# Stepwise edits to a minibinder against a restriction-modification specificity protein

The target is a type I restriction modification DNA specificity domain-containing protein from Bacillota.

Target sequence: MINIENDWEQRKLGELGTVQTCKRIFKDQTSEKGDIPFFKNGTIGLKPDSYISREMYEEFRRLYPYPEVGDTLISVVGSIGRTAEYTGKDEYFQDSNVVWLKTDGSINKKFLKISYQVIKWLIEGSTVKHLYNDNILRSEIVMPVSQIEQAKIAEFFEELDHLITLHQRQHKLHLNMHL

Starting binder sequence: MSEEEKKLKKEFKKLIDKFVKRFLKKNGINRKSEKVLKKMLLKRLSDFDIKSALSIFKKKYKQLLRKQ

Here is the predicted structure of the unmutated complex.
Amino acid sequence: MINIENDWEQRKLGELGTVQTCKRIFKDQTSEKGDIPFFKNGTIGLKPDSYISREMYEEFRRLYPYPEVGDTLISVVGSIGRTAEYTGKDEYFQDSNVVWLKTDGSINKKFLKISYQVIKWLIEGSTVKHLYNDNILRSEIVMPVSQIEQAKIAEFFEELDHLITLHQRQHKLHLNMHL
Amino acid sequence: MSEEEKKLKKEFKKLIDKFVKRFLKKNGINRKSEKVLKKMLLKRLSDFDIKSALSIFKKKYKQLLRKQ
Repeated sequence: MINIENDWEQRKLGELGTVQTCKRIFKDQTSEKGDIPFFKNGTIGLKPDSYISREMYEEFRRLYPYPEVGDTLISVVGSIGRTAEYTGKDEYFQDSNVVWLKTDGSINKKFLKISYQVIKWLIEGSTVKHLYNDNILRSEIVMPVSQIEQAKIAEFFEELDHLITLHQRQHKLHLNMHL
Repeated sequence: MSEEEKKLKKEFKKLIDKFVKRFLKKNGINRKSEKVLKKMLLKRLSDFDIKSALSIFKKKYKQLLRKQ
């Protein structure tokens, strides 16, 4: 009988992929308004405060590393470990300070997103804390070997997220209607 | 933390324990997943108001299980 307990494993992120970041954007290539939101470590998942041209966005995403739908963007300085999912929108990201793991396909991307929420990041530095690429790759998660199990767990969390979001929107709407 | 919030947290933790056990059983997922899944669930809900999260989870308990 195969030991079912061997169906879960502790893995370093470096066993699952490599850290990627976008091509560097210089300040004079940005604007306060424009076509393509440019997200930094402080603005991923929030409202953008900077933009780049569509021409630059289309050129850079074609020529350089760029996230795939379902990849999780990670802030590595400031609010270290804050994440946002890339959902396929036309948007761009700060180099070095915003990263993602380019996986080898051995882990379900949605499960990985959830795992980031509970990971204990290996953070270095005493005065200014930073999540360096080597620290990311040495950080560990616990995962089922079965991608079917990973997918079932991820589907539950997606449904939970949707239900919480709908409830909060409905609660906020009812409060406003009674004011 | 108020006594009411302590009680709500304790109630929520019990509900999560019960849910995770049933979820793993219904989906044929390895029981080793119990501790990790509970940790993930509690962490995910910690970003929300505990009263709202508990209310949603209690009311939607069966719906959350149906997706398997």

The structures and outcomes described here are computed predictions, and none has been tested by experiment.

Step 1. The starting design is the first parent, the best design so far against which an edit is judged. Met40Leu, in binder helix 2, leaves predicted affinity about the same and is not kept. Methionine lies against target Phe111, Ile114, Val118 and Phe157, whereas the shorter leucine reaches only Val118 and Phe157. A hydrophobic side chain covering part of this patch appears to be enough.

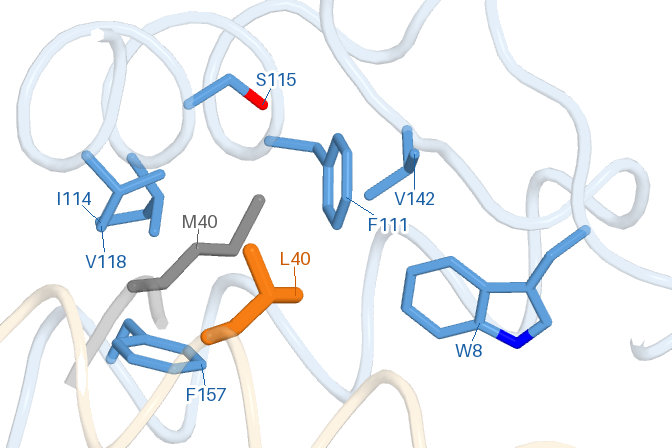
Met40Leu, with the old side chain in gray, the new one in orange and target residues, including Phe111, Ile114, Val118 and Phe157, in blue. Here and below, any dashes link polar atoms that lie close in one sampled model; the text follows the consensus of the predictions, so the two can differ.

Step 2. Phe23Leu/Leu37Ile/Met40Glu, spanning binder helices 1 and 2, scores far below the parent and is discarded. In the parent, Phe23 rests on target Ile153 and Phe156, while Leu37 and Met40 share target Phe157. The variant cannot be placed reliably on the target, so its contacts are unknown. Burying a glutamate in the nonpolar patch around binder position 40 is a plausible cause, but the three edits are not tested separately.

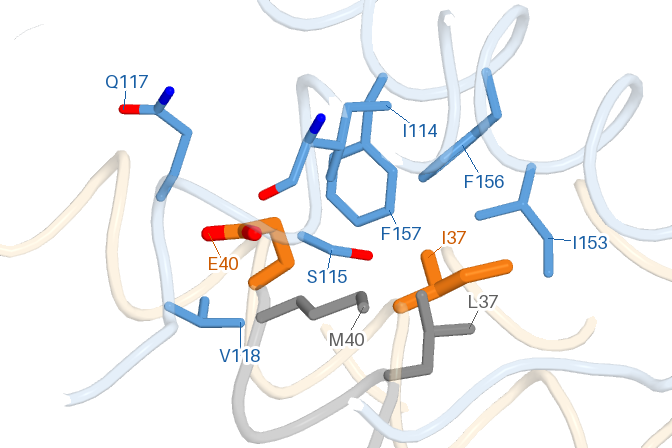
Met40Glu and Leu37Ile, with target residues including Ile114, Val118, Ile153, Phe156 and Phe157.

Step 3. Lys67Pro, near the end of binder helix 3, scores level with the parent and is not adopted. Neither side chain has a lasting contact with the target. Elsewhere, binder Ile29 replaces Asn27 in packing against target Lys152, and binder Phe23 loses target Ile153. Proline usually disrupts a helix, but so close to the chain's end there is probably little to disrupt.

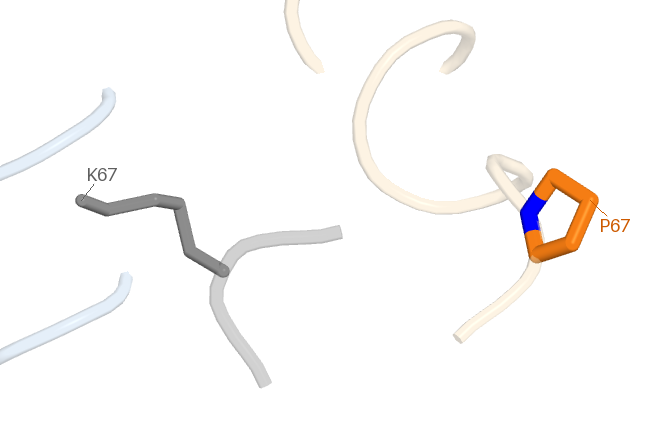
Lys67Pro, with the old binder laid onto the new pose and no target residue near enough to draw.

Step 4. With Ile29Met/Asn30Gly/Arg31Glu, in the binder's first loop and the start of helix 2, predicted affinity increases, and the variant becomes the parent. Met29 retains isoleucine's contact with target Glu149 and adds Ile153. Binder Asn30 only grazes target Asp7 and Glu149, and Gly30 is just as loosely associated with target Asn6 and Glu149. Binder position 31 has no stable partner before or after, while binder Lys60 gains target Leu160. The longer reach of methionine toward a hydrophobic neighbor may help, although no single edit can be credited.

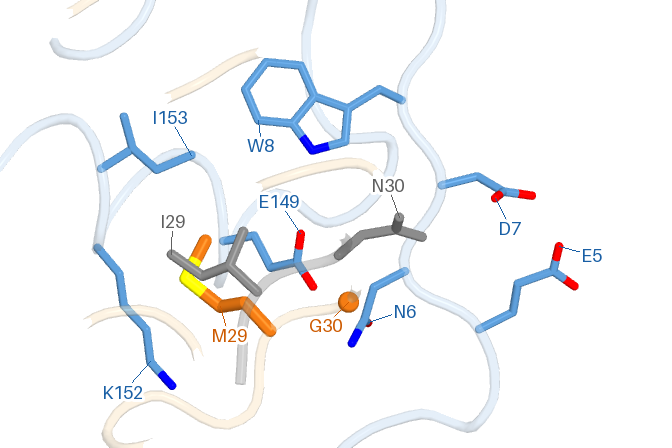
Ile29Met and Asn30Gly, with target residues including Asn6, Asp7, Glu149 and Ile153.

Step 5. Arg44Thr, in binder helix 2, is predicted to destabilize the complex, so the parent stands. Arginine lies along target Phe157 and Ile164 and forms a salt bridge with Asp161. Threonine touches target Phe157 and Leu160 but gives up both Ile164 and the salt bridge, and binder Lys59 also loses target Leu163. The site seems to suit a long side chain that crosses nonpolar surface and ends in a positive charge.

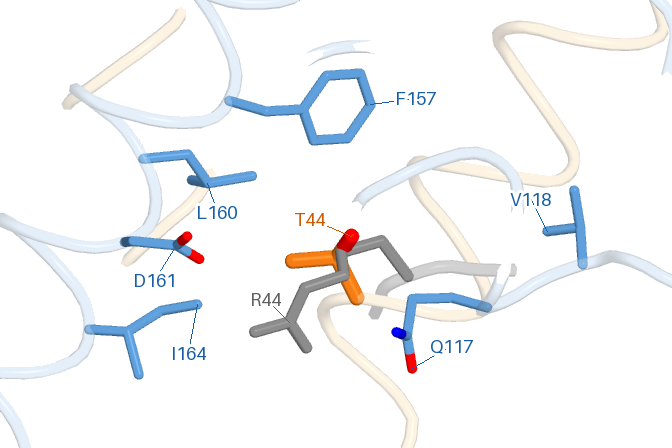
Arg44Thr, with target residues including Phe157, Leu160, Asp161 and Ile164.

Step 6. Lys32Arg/Leu41Phe/Ser52Gly, in binder helices 2 and 3, brings a large predicted loss and is dropped. In the parent, Lys32 forms a salt bridge with target Asp7, Leu41 sits against target Phe156 and Phe157, and Ser52 hydrogen-bonds to target His167. No dependable bound arrangement emerges for the variant. Phenylalanine might crowd the two target rings, and glycine might weaken helix 3, but the contribution of each edit is unresolved.

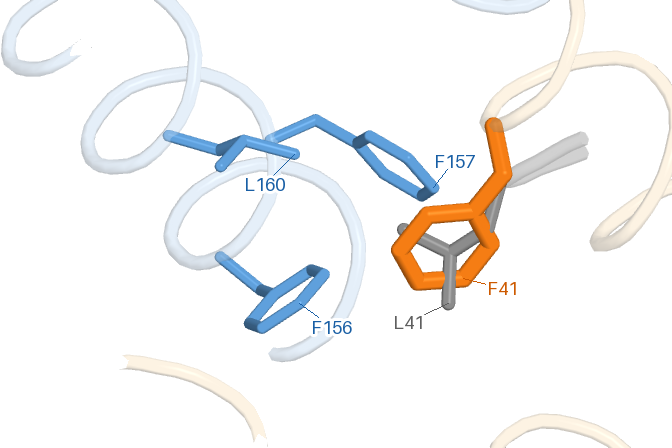
Leu41Phe, with target Phe156, Phe157 and Leu160.

Step 7. Lys60Arg, in binder helix 3, makes no appreciable difference in silico, and lysine stays. Lysine contacts target Phe156, Leu160 and Leu163 and forms a salt bridge with Glu159. Arginine touches the same residues but exchanges the salt bridge for a hydrogen bond to the backbone of target Phe156, while binder Met40 loses target Val118. The two long, basic side chains appear to offer comparable interactions.

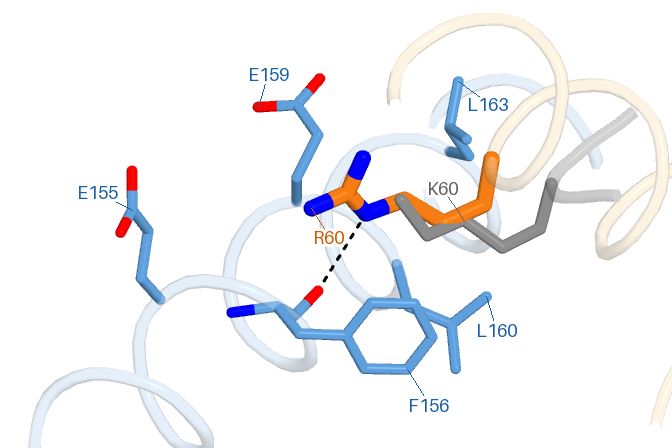
Lys60Arg, with target residues including Phe156, Glu159, Leu160 and Leu163.

Step 8. Ser33Gly, early in binder helix 2, outperforms the parent in silico and is carried forward. Serine rests on target Trp8 and hydrogen-bonds to both Trp8 and Glu149, whereas glycine only brushes Trp8. However, the backbone of binder Gly30 now hydrogen-bonds to target Trp8 and to the backbone of target Asn6, and binder Met29 gains target Lys152. Farther away, binder Ser52 loses its hydrogen bond and packing with target His167. Removing the side chain may let the neighboring loop settle against the target, outweighing the lost bonds.

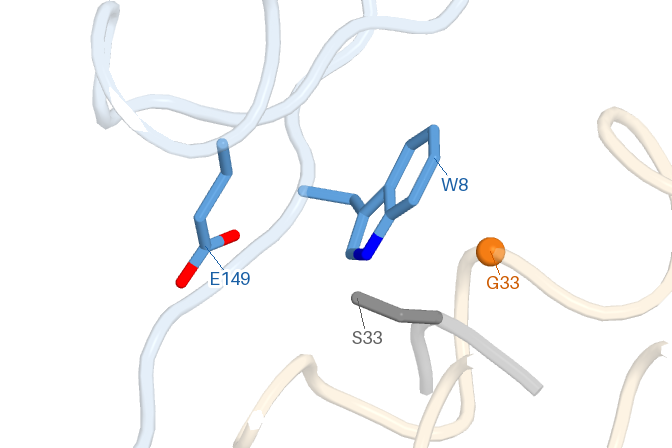
Ser33Gly, with target Trp8 and Glu149.

Step 9. After Ser55Glu, in binder helix 3, predicted affinity is essentially unchanged, and the parent is retained. Serine has no persistent partner, and glutamate makes only glancing contact with target His167. The position probably lies too far toward the rim for the added length and charge to matter.

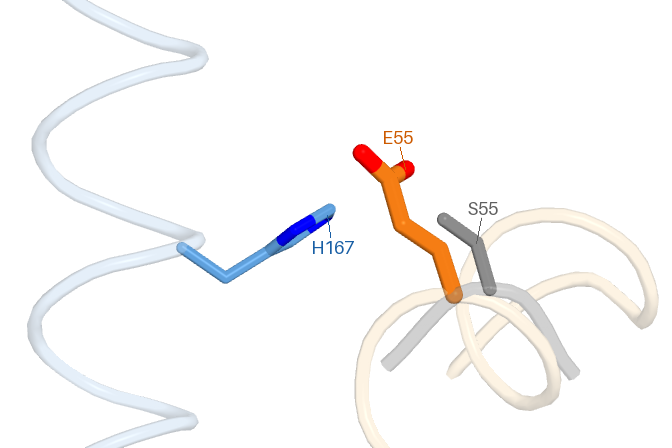
Ser55Glu, with target His167.

Step 10. Leu41Ile, in binder helix 2, yields a predicted gain and joins the parent. Both isomers sit against target Phe156 and Phe157, so the partners at this position do not explain the result. The one addition is a contact between binder Leu45, a helical turn away, and target Ile164. Isoleucine branches closer to the backbone, which may subtly adjust how the helix seats on this hydrophobic face.

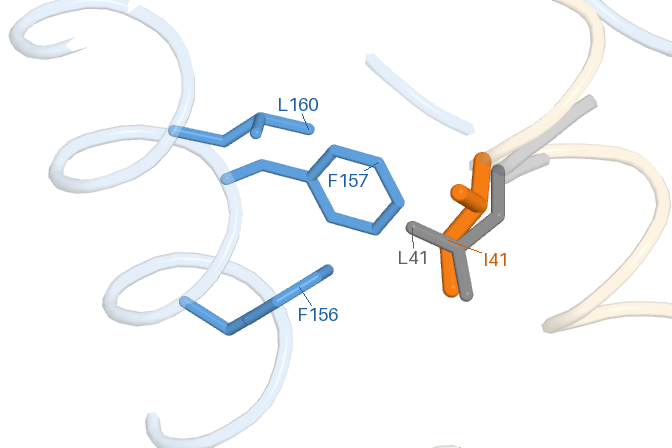
Leu41Ile, with target Phe156, Phe157 and Leu160.

Step 11. With Phe23Met, in binder helix 1, predicted affinity decreases, and the edit is set aside. Phenylalanine spans target Ile153 and Phe156, while methionine holds only Phe156. The surroundings also shift: binder Leu37 trades target Phe157 for Trp8 and Ile153, binder Asn27 loses target Lys152, and the backbone of binder Gly28 gains a hydrogen bond to target Asn6. A broad, rigid ring seems to fill this space better than a flexible chain.

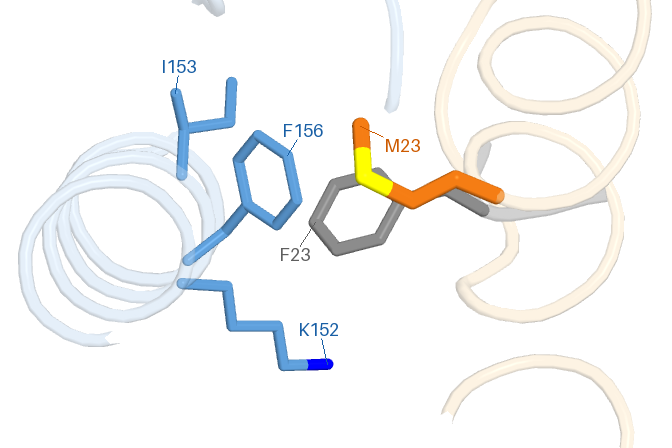
Phe23Met, with target Lys152, Ile153 and Phe156.

Step 12. Arg44Tyr, in binder helix 2, underperforms in silico, so arginine remains. Both side chains cover target Phe157, Leu160 and Ile164. Tyrosine also touches target Asp161, but offers it a neutral hydrogen bond in place of the salt bridge. Since threonine and tyrosine pack differently yet both score below arginine, the missing charge pair is the likeliest common cause.

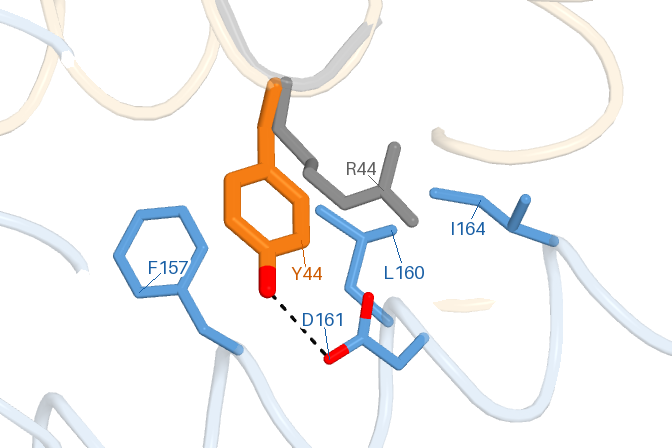
Arg44Tyr, with target Phe157, Leu160, Asp161 and Ile164.

Step 13. Phe48His/Ile56Phe/Gln63Asn, in the binder's second loop and helix 3, scores below the parent and is rejected. His48 keeps target Ile164 but loses Gln168. Binder Ile56 fits among target Leu163, Ile164 and His167, whereas Phe56 meets only His167, and Asn63 lacks glutamine's faint contact with target Leu163. Binder Tyr61 also replaces Lys60 against target Phe156. Thinner hydrophobic coverage of this target helix may account for the predicted loss, though it cannot be assigned to one edit.

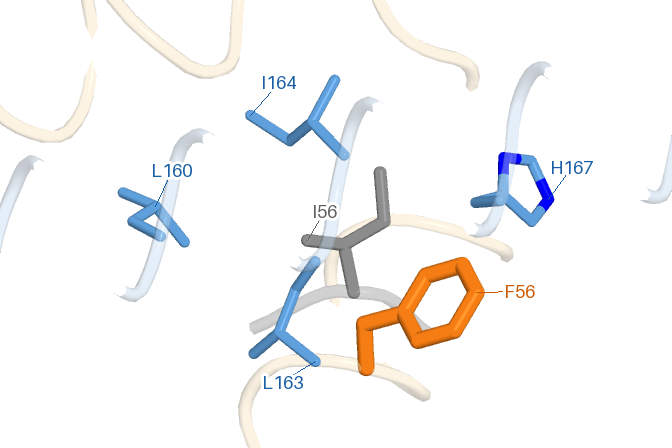
Ile56Phe, with target Leu160, Leu163, Ile164 and His167.

Step 14. Lys32Gln, in binder helix 2, is predicted neither to stabilize nor to destabilize the complex and is not kept. Both side chains lean on target Trp8. In this parent, lysine no longer has its earlier salt bridge with target Asp7, which may be why its charge is dispensable.

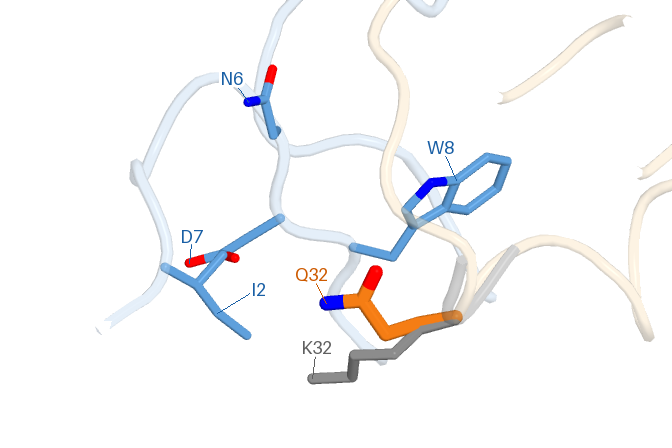
Lys32Gln, with target Ile2, Asn6, Asp7 and Trp8.

Step 15. Lys43Asn, in binder helix 2, scores on a par with the parent, which stays in place. Asparagine preserves lysine's contacts with target Gln117 and Val118, suggesting that neither length nor positive charge is essential here.

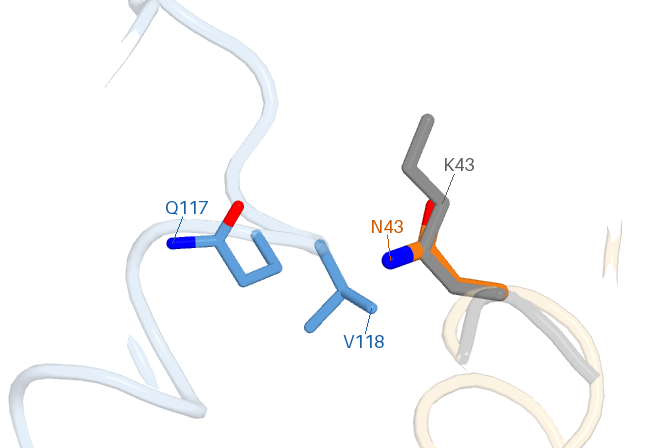
Lys43Asn, with target Gln117 and Val118.

The best design overall is the one reached in step 10. It carries Ile29Met/Asn30Gly/Arg31Glu/Ser33Gly/Leu41Ile, scores far above the starting design and has a confidently predicted interface.

Final binder sequence: MSEEEKKLKKEFKKLIDKFVKRFLKKNGMGEKGEKVLKKMILKRLSDFDIKSALSIFKKKYKQLLRKQ

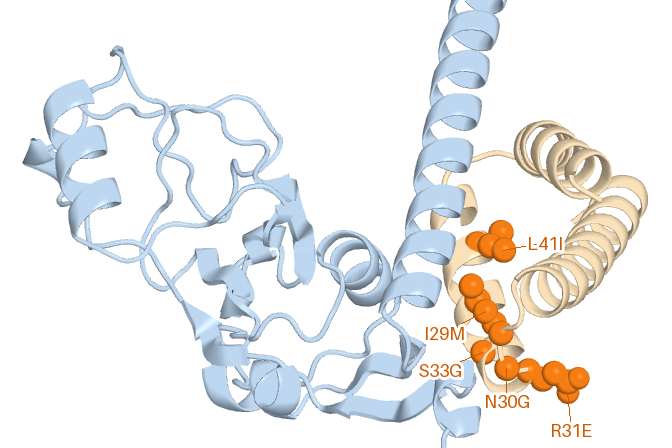
The whole final complex, with the target in pale blue, the binder in pale orange and side chains that differ from the start as orange spheres.

The predictions favor a binder that covers the hydrophobic face formed by target Ile153, Phe156, Phe157, Leu160, Leu163 and Ile164. On the binder, phenylalanine is preferred to methionine at position 23 and isoleucine to leucine at 41, alongside Leu37 and either methionine or leucine at 40. Binder Leu45, Phe48 and Ile56 extend this coverage, although their individual importance is not isolated. Long, basic side chains suit the acidic borders: binder Arg44 opposite target Asp161, and lysine or arginine at binder position 60 near target Glu159.

Near target Asn6 and Trp8, the predictions favor glycine at binder position 33, on a background of Met29, Gly30 and Glu31, apparently because it allows backbone hydrogen bonds. Binder positions 32, 43, 55 and 67 tolerate the single edits tried, without predicted benefit. The models argue against removing the ring at binder position 23 or the positive charge at 44. More tentatively, because the evidence comes from combined edits, they disfavor an acid at binder position 40, bulky aromatics at 41 or 56, and glycine at 52.